The nanobody covers a mostly helical face of a YybH family protein from Alteromonadales, where small alanine and threonine side chains lie among histidine, lysine, glutamine and leucine.

Target sequence: MLKNTSQLKMISLLLLGALSSFAVNAHGDEAHPNKSTLFVGIDSEPAHTVTAFKKALKQGDQATARKLLADNVIIFEGGGIERSADEYANHHMHADMAFLKAVESTLLEHQVFTQGDIAFSIARSSTEGSYKGKEIKSIGMETITLKNTDNGWKITHIHWSN

Starting nanobody: QVQLVESGGGSVQAGGSLRLSCAASGQISSFFMVGWFRQAPGKEREGVAALLVIIGLTYYADSVKGRFTVSLDNAKNTVYLQMNSLKPEDTALYYCAAEKNVDGKIGVNFPPDYWGQGTQVTVSA

The predicted pose of the binder on its target:
């Protein structure tokens, strides 16, 4: 029970894995379908890198997800830390994939900013569903940094919160 | 508007090889997924081979793994399908396809935004 609460807190940020849906639905005060304010730079190579990573997690595609991470990626979530892509891929990634398979997410905003070989991505998503007997209804926040390398854009840091 | 133009189709005996080319009018580096679909007479169009553009990762239908290779030449703005050890069952109209507006799955059956007109491949016994 208590572990599930902690895992739900950590996992809820991974609901951004359903960012495969770029559709913006205008719903009340939170909906603002102006692309120039809520969805910025989403056709760029670093944006495609973030999107491919999130889709790979949602689909359970560990090989693709791992390749989009820098080897020394640092991931912060709920007081937990992974300090390498292998550390994440061999442990926490499996839990994230199981969670994302069980829930549905809607992307509320996604903005990506690029300066030379460095980029950062910010996003918000809403998530609903049921996981391990718990009803899920949350808003997740995501910040991702990226670097363009000889092997393409790689994710260097992820911060997930809710 | 993106245009995709296939070439390299034709007739070949079983066991032979063909190489399909797909020239794009826009920058292929701007696409999310590119790849090849085929439609045999009386069958639904199916994904054959695909490439996740940003890292060059490839995906194949089980029926073609080990025989077909998809590749991308950014300098020529061209996608290739090398088809080896061809079988009569590979007879189909082959379409080049691309996804620019990301919506859906990564993989061999990605959801294309753009289609070519197709090039016929016929493999005789």

Numbering runs sequentially along each chain and does not follow an antibody scheme. All structures and effects on binding here are computed, so they are plausible estimates and not measurements.

At the start, Phe32 in the nanobody's CDR1 rests against target His48, Thr51, Ala52 and Lys55. CDR2 lays Leu52, Ile54, Ile55 and Leu57 along the helices, and its Tyr59 hydrogen-bonds to target Thr64. CDR3 meets target Thr51, Ala52, Lys55 and Gln59. Each mutant is made from the working design, the best so far, and compared with it.

## F32L and P112A

The double mutant F32L/P112A ranks better and becomes the working design. Leu32 keeps target His48 and Lys55 but gives up Thr51 and Ala52, while position 112 in CDR3 has no steady target contact before or after.

The gains appear elsewhere in CDR3: Glu99 forms a salt bridge with target Lys55, and Lys100 lies against target Asp43 and makes a backbone hydrogen bond to His48. A smaller residue at 32 may let the loop approach, or losing the proline may free its backbone. Neither mutation can be credited alone.

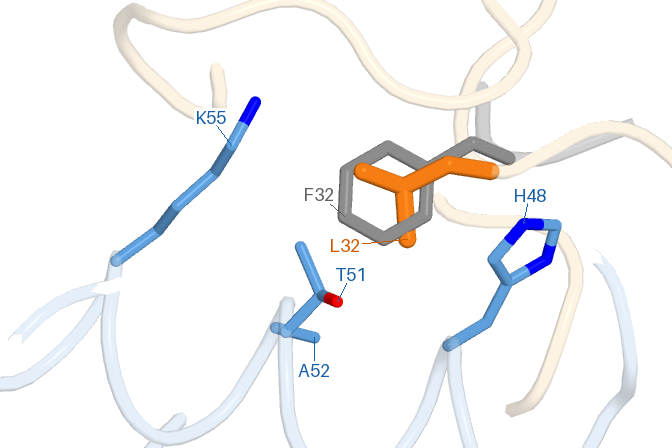
F32L beside target His48, Thr51, Ala52 and Lys55, with the old side chain gray, the new one orange and target residues blue. Throughout, dashed lines are the polar contacts of just the one model drawn; a bond that most other predictions lack is treated as absent in the text.

## L52F

L52F, in CDR2, is predicted to be strongly deleterious and is dropped. Leu52 sits against target Ala52, whereas with phenylalanine the nanobody has no reliable placement. An alanine lets its partner come close to the helix backbone, and there is probably too little room there for a rigid ring.

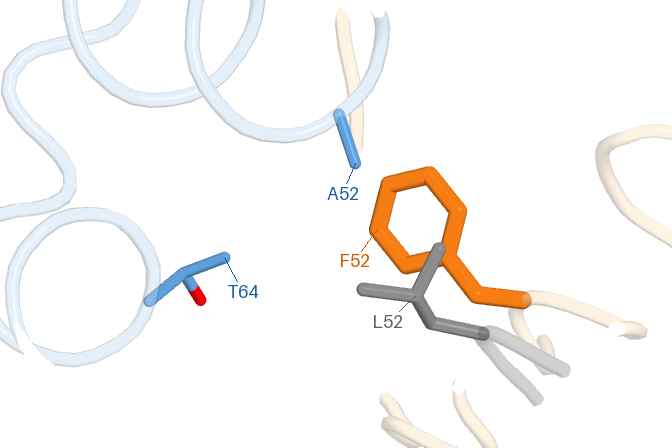
L52F with target Ala52 and Thr64.

## L57I

The CDR2 mutant L57I ranks far worse, so leucine stays. Both side chains lie against target Thr64, and the contacts do not explain the drop. Isoleucine branches closer to the backbone and might strain the loop, but that is conjecture.

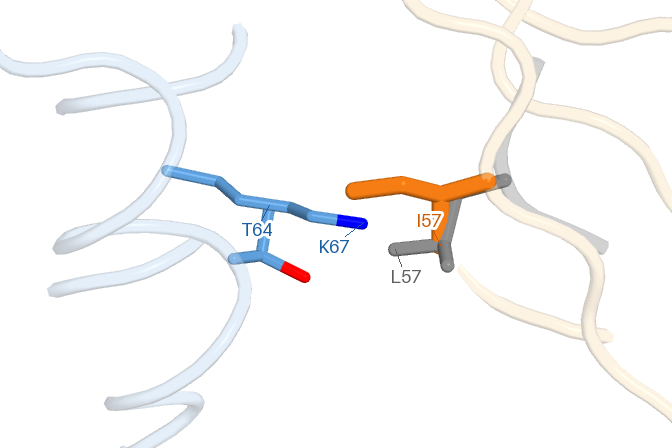
L57I with target Thr64 and Lys67.

## S30N

With S30N in CDR1, the design ranks much worse, and Ser30 is retained. The serine grazes target Asp43 and His48, while asparagine brushes only His48. Over in CDR2, Ile55 also loses its contact with target Lys67, which suggests that a change at the rim can shift how the nanobody sits.

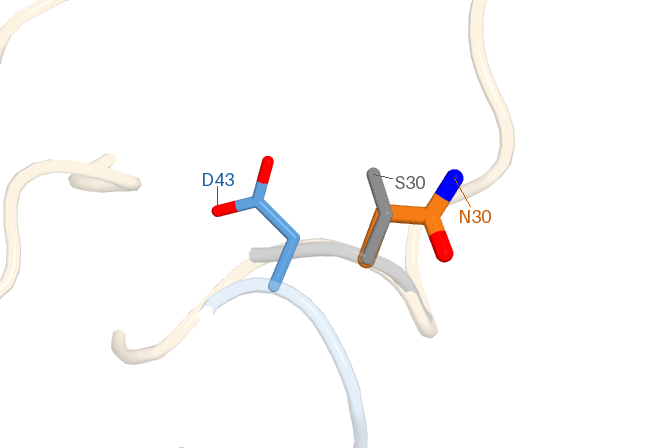
S30N near target Asp43.

## L32F and G104T

Combining L32F with G104T is predicted to be highly deleterious, and neither is kept. In the working design, Leu32 touches target His48 and Lys55, and Gly104 in CDR3 makes a backbone hydrogen bond to that lysine. The mutant cannot be placed with confidence. Since the starting interface accommodates Phe32, suspicion falls on threonine restricting the backbone at 104, although the reversion may contribute too.

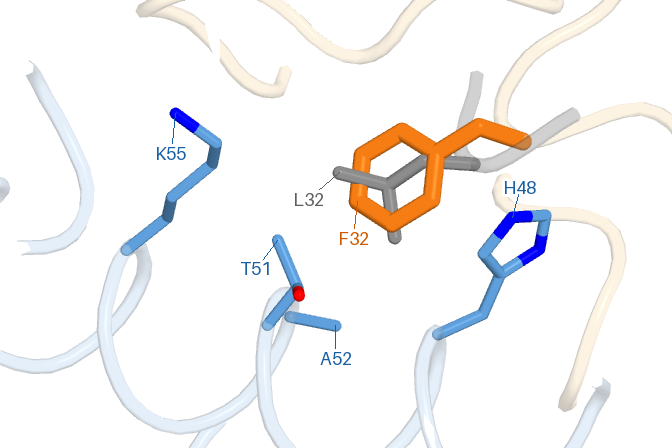
L32F with target His48, Thr51, Ala52 and Lys55.

## Y59D

Y59D is predicted to be neutral, and the working design keeps its tyrosine. Aspartate loses the hydrogen bond to target Thr64 and finds no lasting contact in its place, while the nanobody's Ile106 slips off target Ala52. The tyrosine's hydrogen bond therefore seems to contribute little.

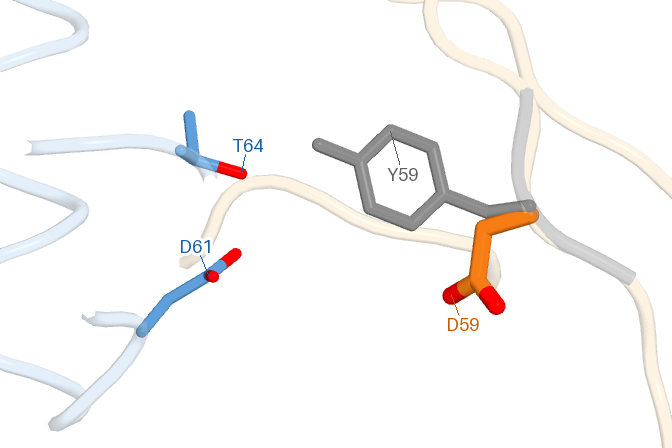
Y59D with target Asp61 and Thr64.

## I106L

I106L, in CDR3, is predicted to be beneficial and joins F32L and P112A in the working design. Leucine preserves the contacts with target Ala52 and Lys55 and the backbone hydrogen bond to Gln59, and it also reaches Ala56. The two alanines lie one helical turn apart. Moving the side chain's branch outward by one carbon probably covers their shallow nonpolar patch more fully.

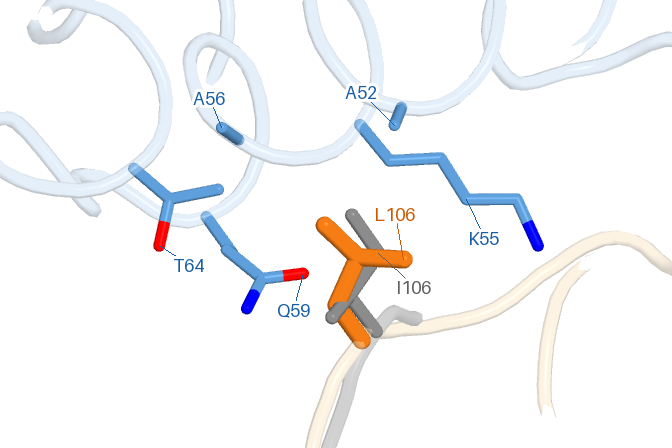
I106L with target Ala52, Lys55, Ala56, Gln59 and Thr64.

## K100L and D103S

Together, the CDR3 mutations K100L and D103S rank far worse and are discarded. Lys100 had supplied a contact with target Asp43 and a backbone hydrogen bond to His48, while Asp103 only skimmed the target loop at Leu19, Ser20 and Ser21. No dependable complex emerges for the mutant. Removing a positive charge beside Asp43 is a plausible cause, but the two effects cannot be separated.

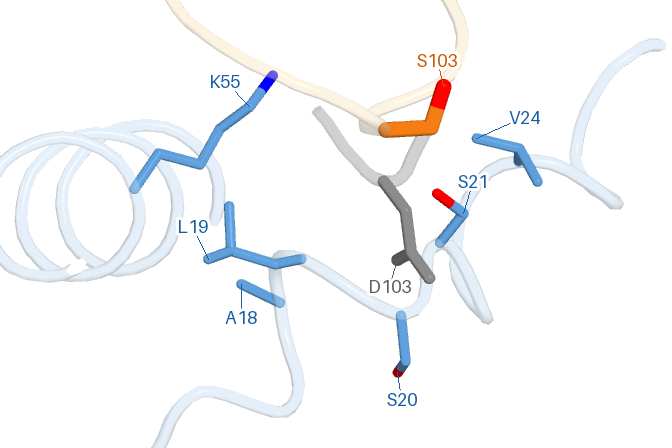
D103S with target Ala18, Leu19, Ser20, Ser21, Val24 and Lys55.

## I55V and G104I

The mutant carrying I55V and G104I ranks much worse, leaving the working design unchanged. Beforehand, Ile55 in CDR2 leans on target Lys67 and Leu68, and Gly104 lightly touches target Lys55; afterward, the binding geometry is uncertain. As with G104T, a branched residue replaces the glycine, hinting that CDR3 needs flexibility or very little bulk here. This pair alone cannot exclude a cost from the valine.

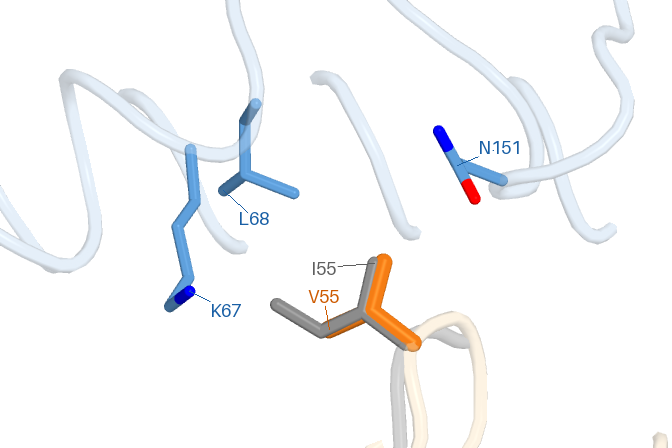
I55V laid onto the earlier design's pose, with target Lys67, Leu68 and Asn151.

## L32N and K105R

Pairing L32N with K105R is predicted to be strongly deleterious, so both are left behind. Leu32 had nestled against target His48 and Lys55, and Lys105 in CDR3 had scarcely reached target Gln59. The mutant has no well-defined position on the target. Arginine preserves the charge at a marginal contact, so the likelier cause is polar asparagine replacing a nonpolar packing residue, though neither change is tested alone.

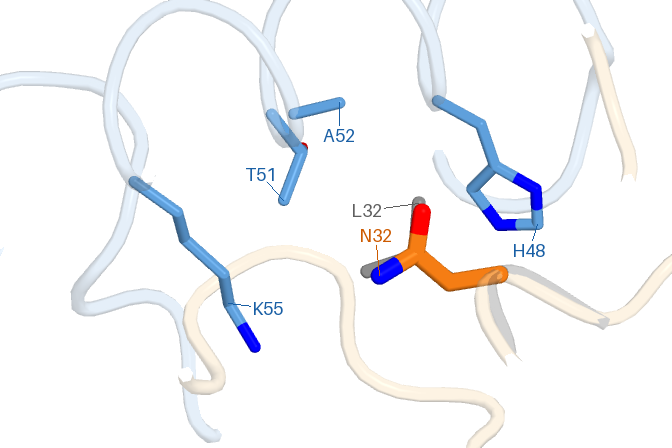
L32N laid onto the earlier design's pose, with target His48, Thr51, Ala52 and Lys55.

## Y59W

Y59W ranks far worse and is not adopted. In the current working design, Tyr59 makes only glancing contact with target Thr64, yet tryptophan leaves no convincing docked arrangement. Given that aspartate was tolerated, the bulk of the indole is a more likely problem than the loss of the tyrosine's contact.

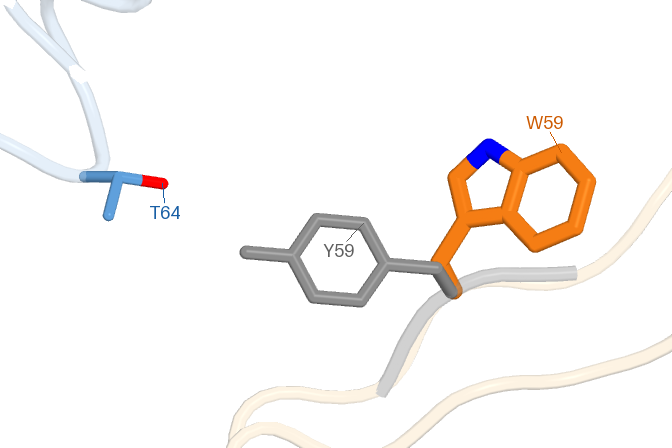
Y59W laid onto the earlier design's pose, beside target Thr64.

## L57Y and Y59K

Introducing L57Y and Y59K into CDR2 makes the design rank much worse, and the pair is rejected. Both original residues face target Thr64, the leucine closely and the tyrosine loosely, and the mutant's contacts cannot be assigned reliably. A ring at 57 may crowd the helix, or a lysine at 59 may be unfavorable near a surface that already carries target Lys67.

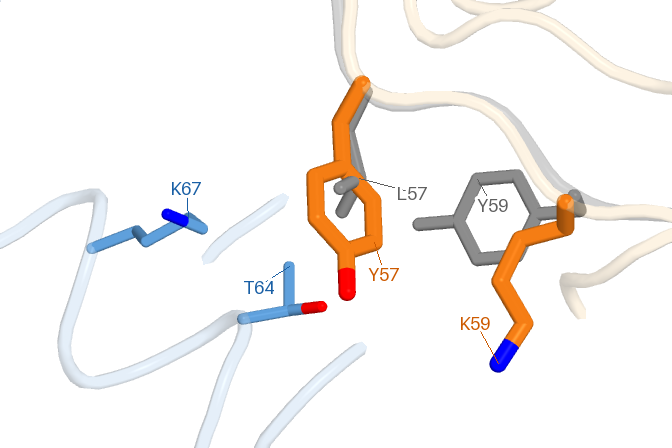
L57Y and Y59K laid onto the earlier design's pose, with target Thr64 and Lys67.

## I55V

On its own, I55V ranks about the same, and Ile55 remains in the working design. Valine, one carbon shorter, holds on to target Lys67 but no longer reaches Leu68, a contact that appears dispensable. This points to G104I, alone or in combination with the valine, as the source of the earlier double mutant's large drop.

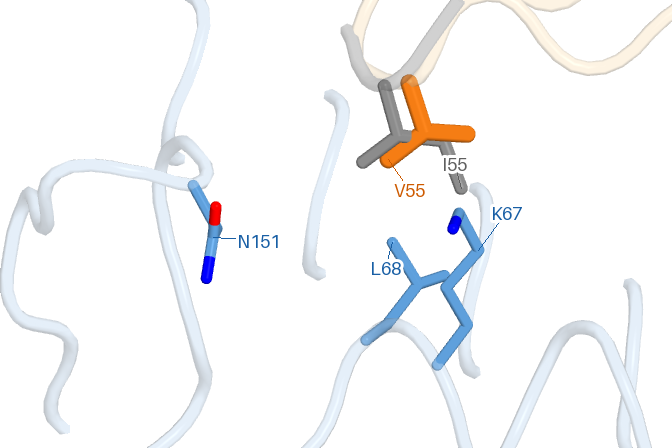
I55V with target Lys67, Leu68 and Asn151.

## N101T and L106N

The CDR3 pair N101T and L106N is predicted to be highly deleterious and is set aside. Asn101 only brushed target Ser21 and Thr51, whereas Leu106 covered Ala52, Lys55 and Ala56 and made a backbone hydrogen bond to Gln59. The mutant yields no trustworthy pose. An amide over two alanines would give up water without finding side-chain partners, which makes L106N the stronger suspect, although N101T may share the blame.

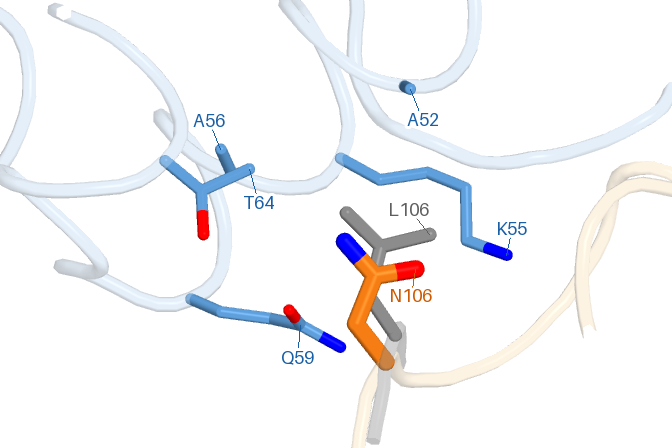
L106N with target Ala52, Lys55, Ala56, Gln59 and Thr64.

## L57I with Leu106 present

Repeated on the working design that now carries Leu106, L57I again ranks far worse and is not kept. Leucine contacts target Thr64, and isoleucine this time touches both Thr64 and Lys67. The contacts still offer no explanation, but the same result in two backgrounds supports a preference for leucine's shape.

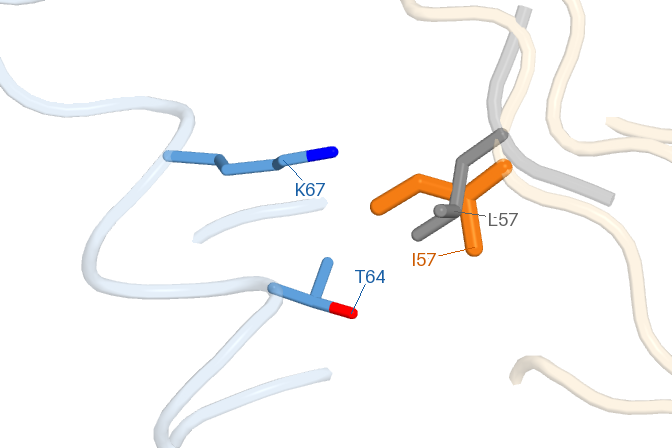
L57I beside target Thr64 and Lys67.

## The final design

The best design carries F32L, I106L and P112A. It ranks far better than the starting nanobody, and its interface is predicted with confidence.

Final sequence: QVQLVESGGGSVQAGGSLRLSCAASGQISSFLMVGWFRQAPGKEREGVAALLVIIGLTYYADSVKGRFTVSLDNAKNTVYLQMNSLKPEDTALYYCAAEKNVDGKLGVNFPADYWGQGTQVTVSA

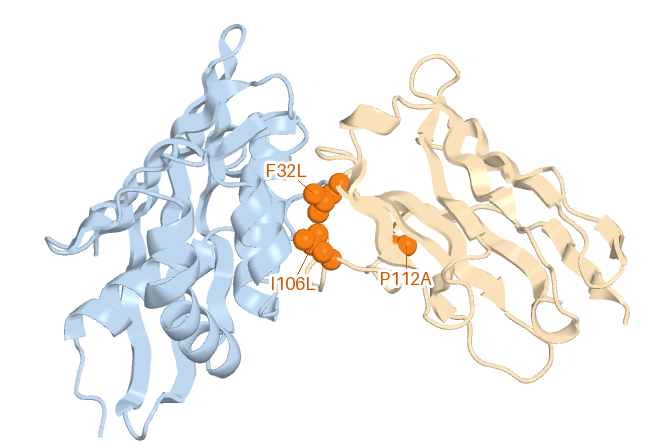
The whole final complex, with the target pale blue, the nanobody pale orange and the side chains that differ from the start as orange spheres.

## What this target wants

The predictions favor medium-sized aliphatic side chains on the helical face around target His48, Ala52, Lys55 and Ala56. The nanobody's Leu32, Leu52 and Leu106 cover this patch. Ile54, never varied, extends the interface to target Glu45 and Thr49, while Ile55 and Leu57 meet target Thr64, Lys67 and Leu68. Shape matters as well as hydrophobicity: leucine is preferred to isoleucine at both 57 and 106, whereas position 55 accepts isoleucine or valine.

CDR3 supplies the modelled polar anchors. Glu99 pairs with target Lys55, Lys100 lies against target Asp43, and residues 100, 102 and 106 make backbone hydrogen bonds to target His48, Lys55 and Gln59, respectively. The nanobody's position 59 seems to need no contact of its own, taking aspartate about as well as tyrosine.

On the nanobody, the predictions argue against phenylalanine at 52, tryptophan at 59, isoleucine at 57 and asparagine at 30. With less certainty, because the evidence comes from double mutants, they favor keeping glycine at 104 and lysine at 100, and keeping polar side chains out of positions 32 and 106.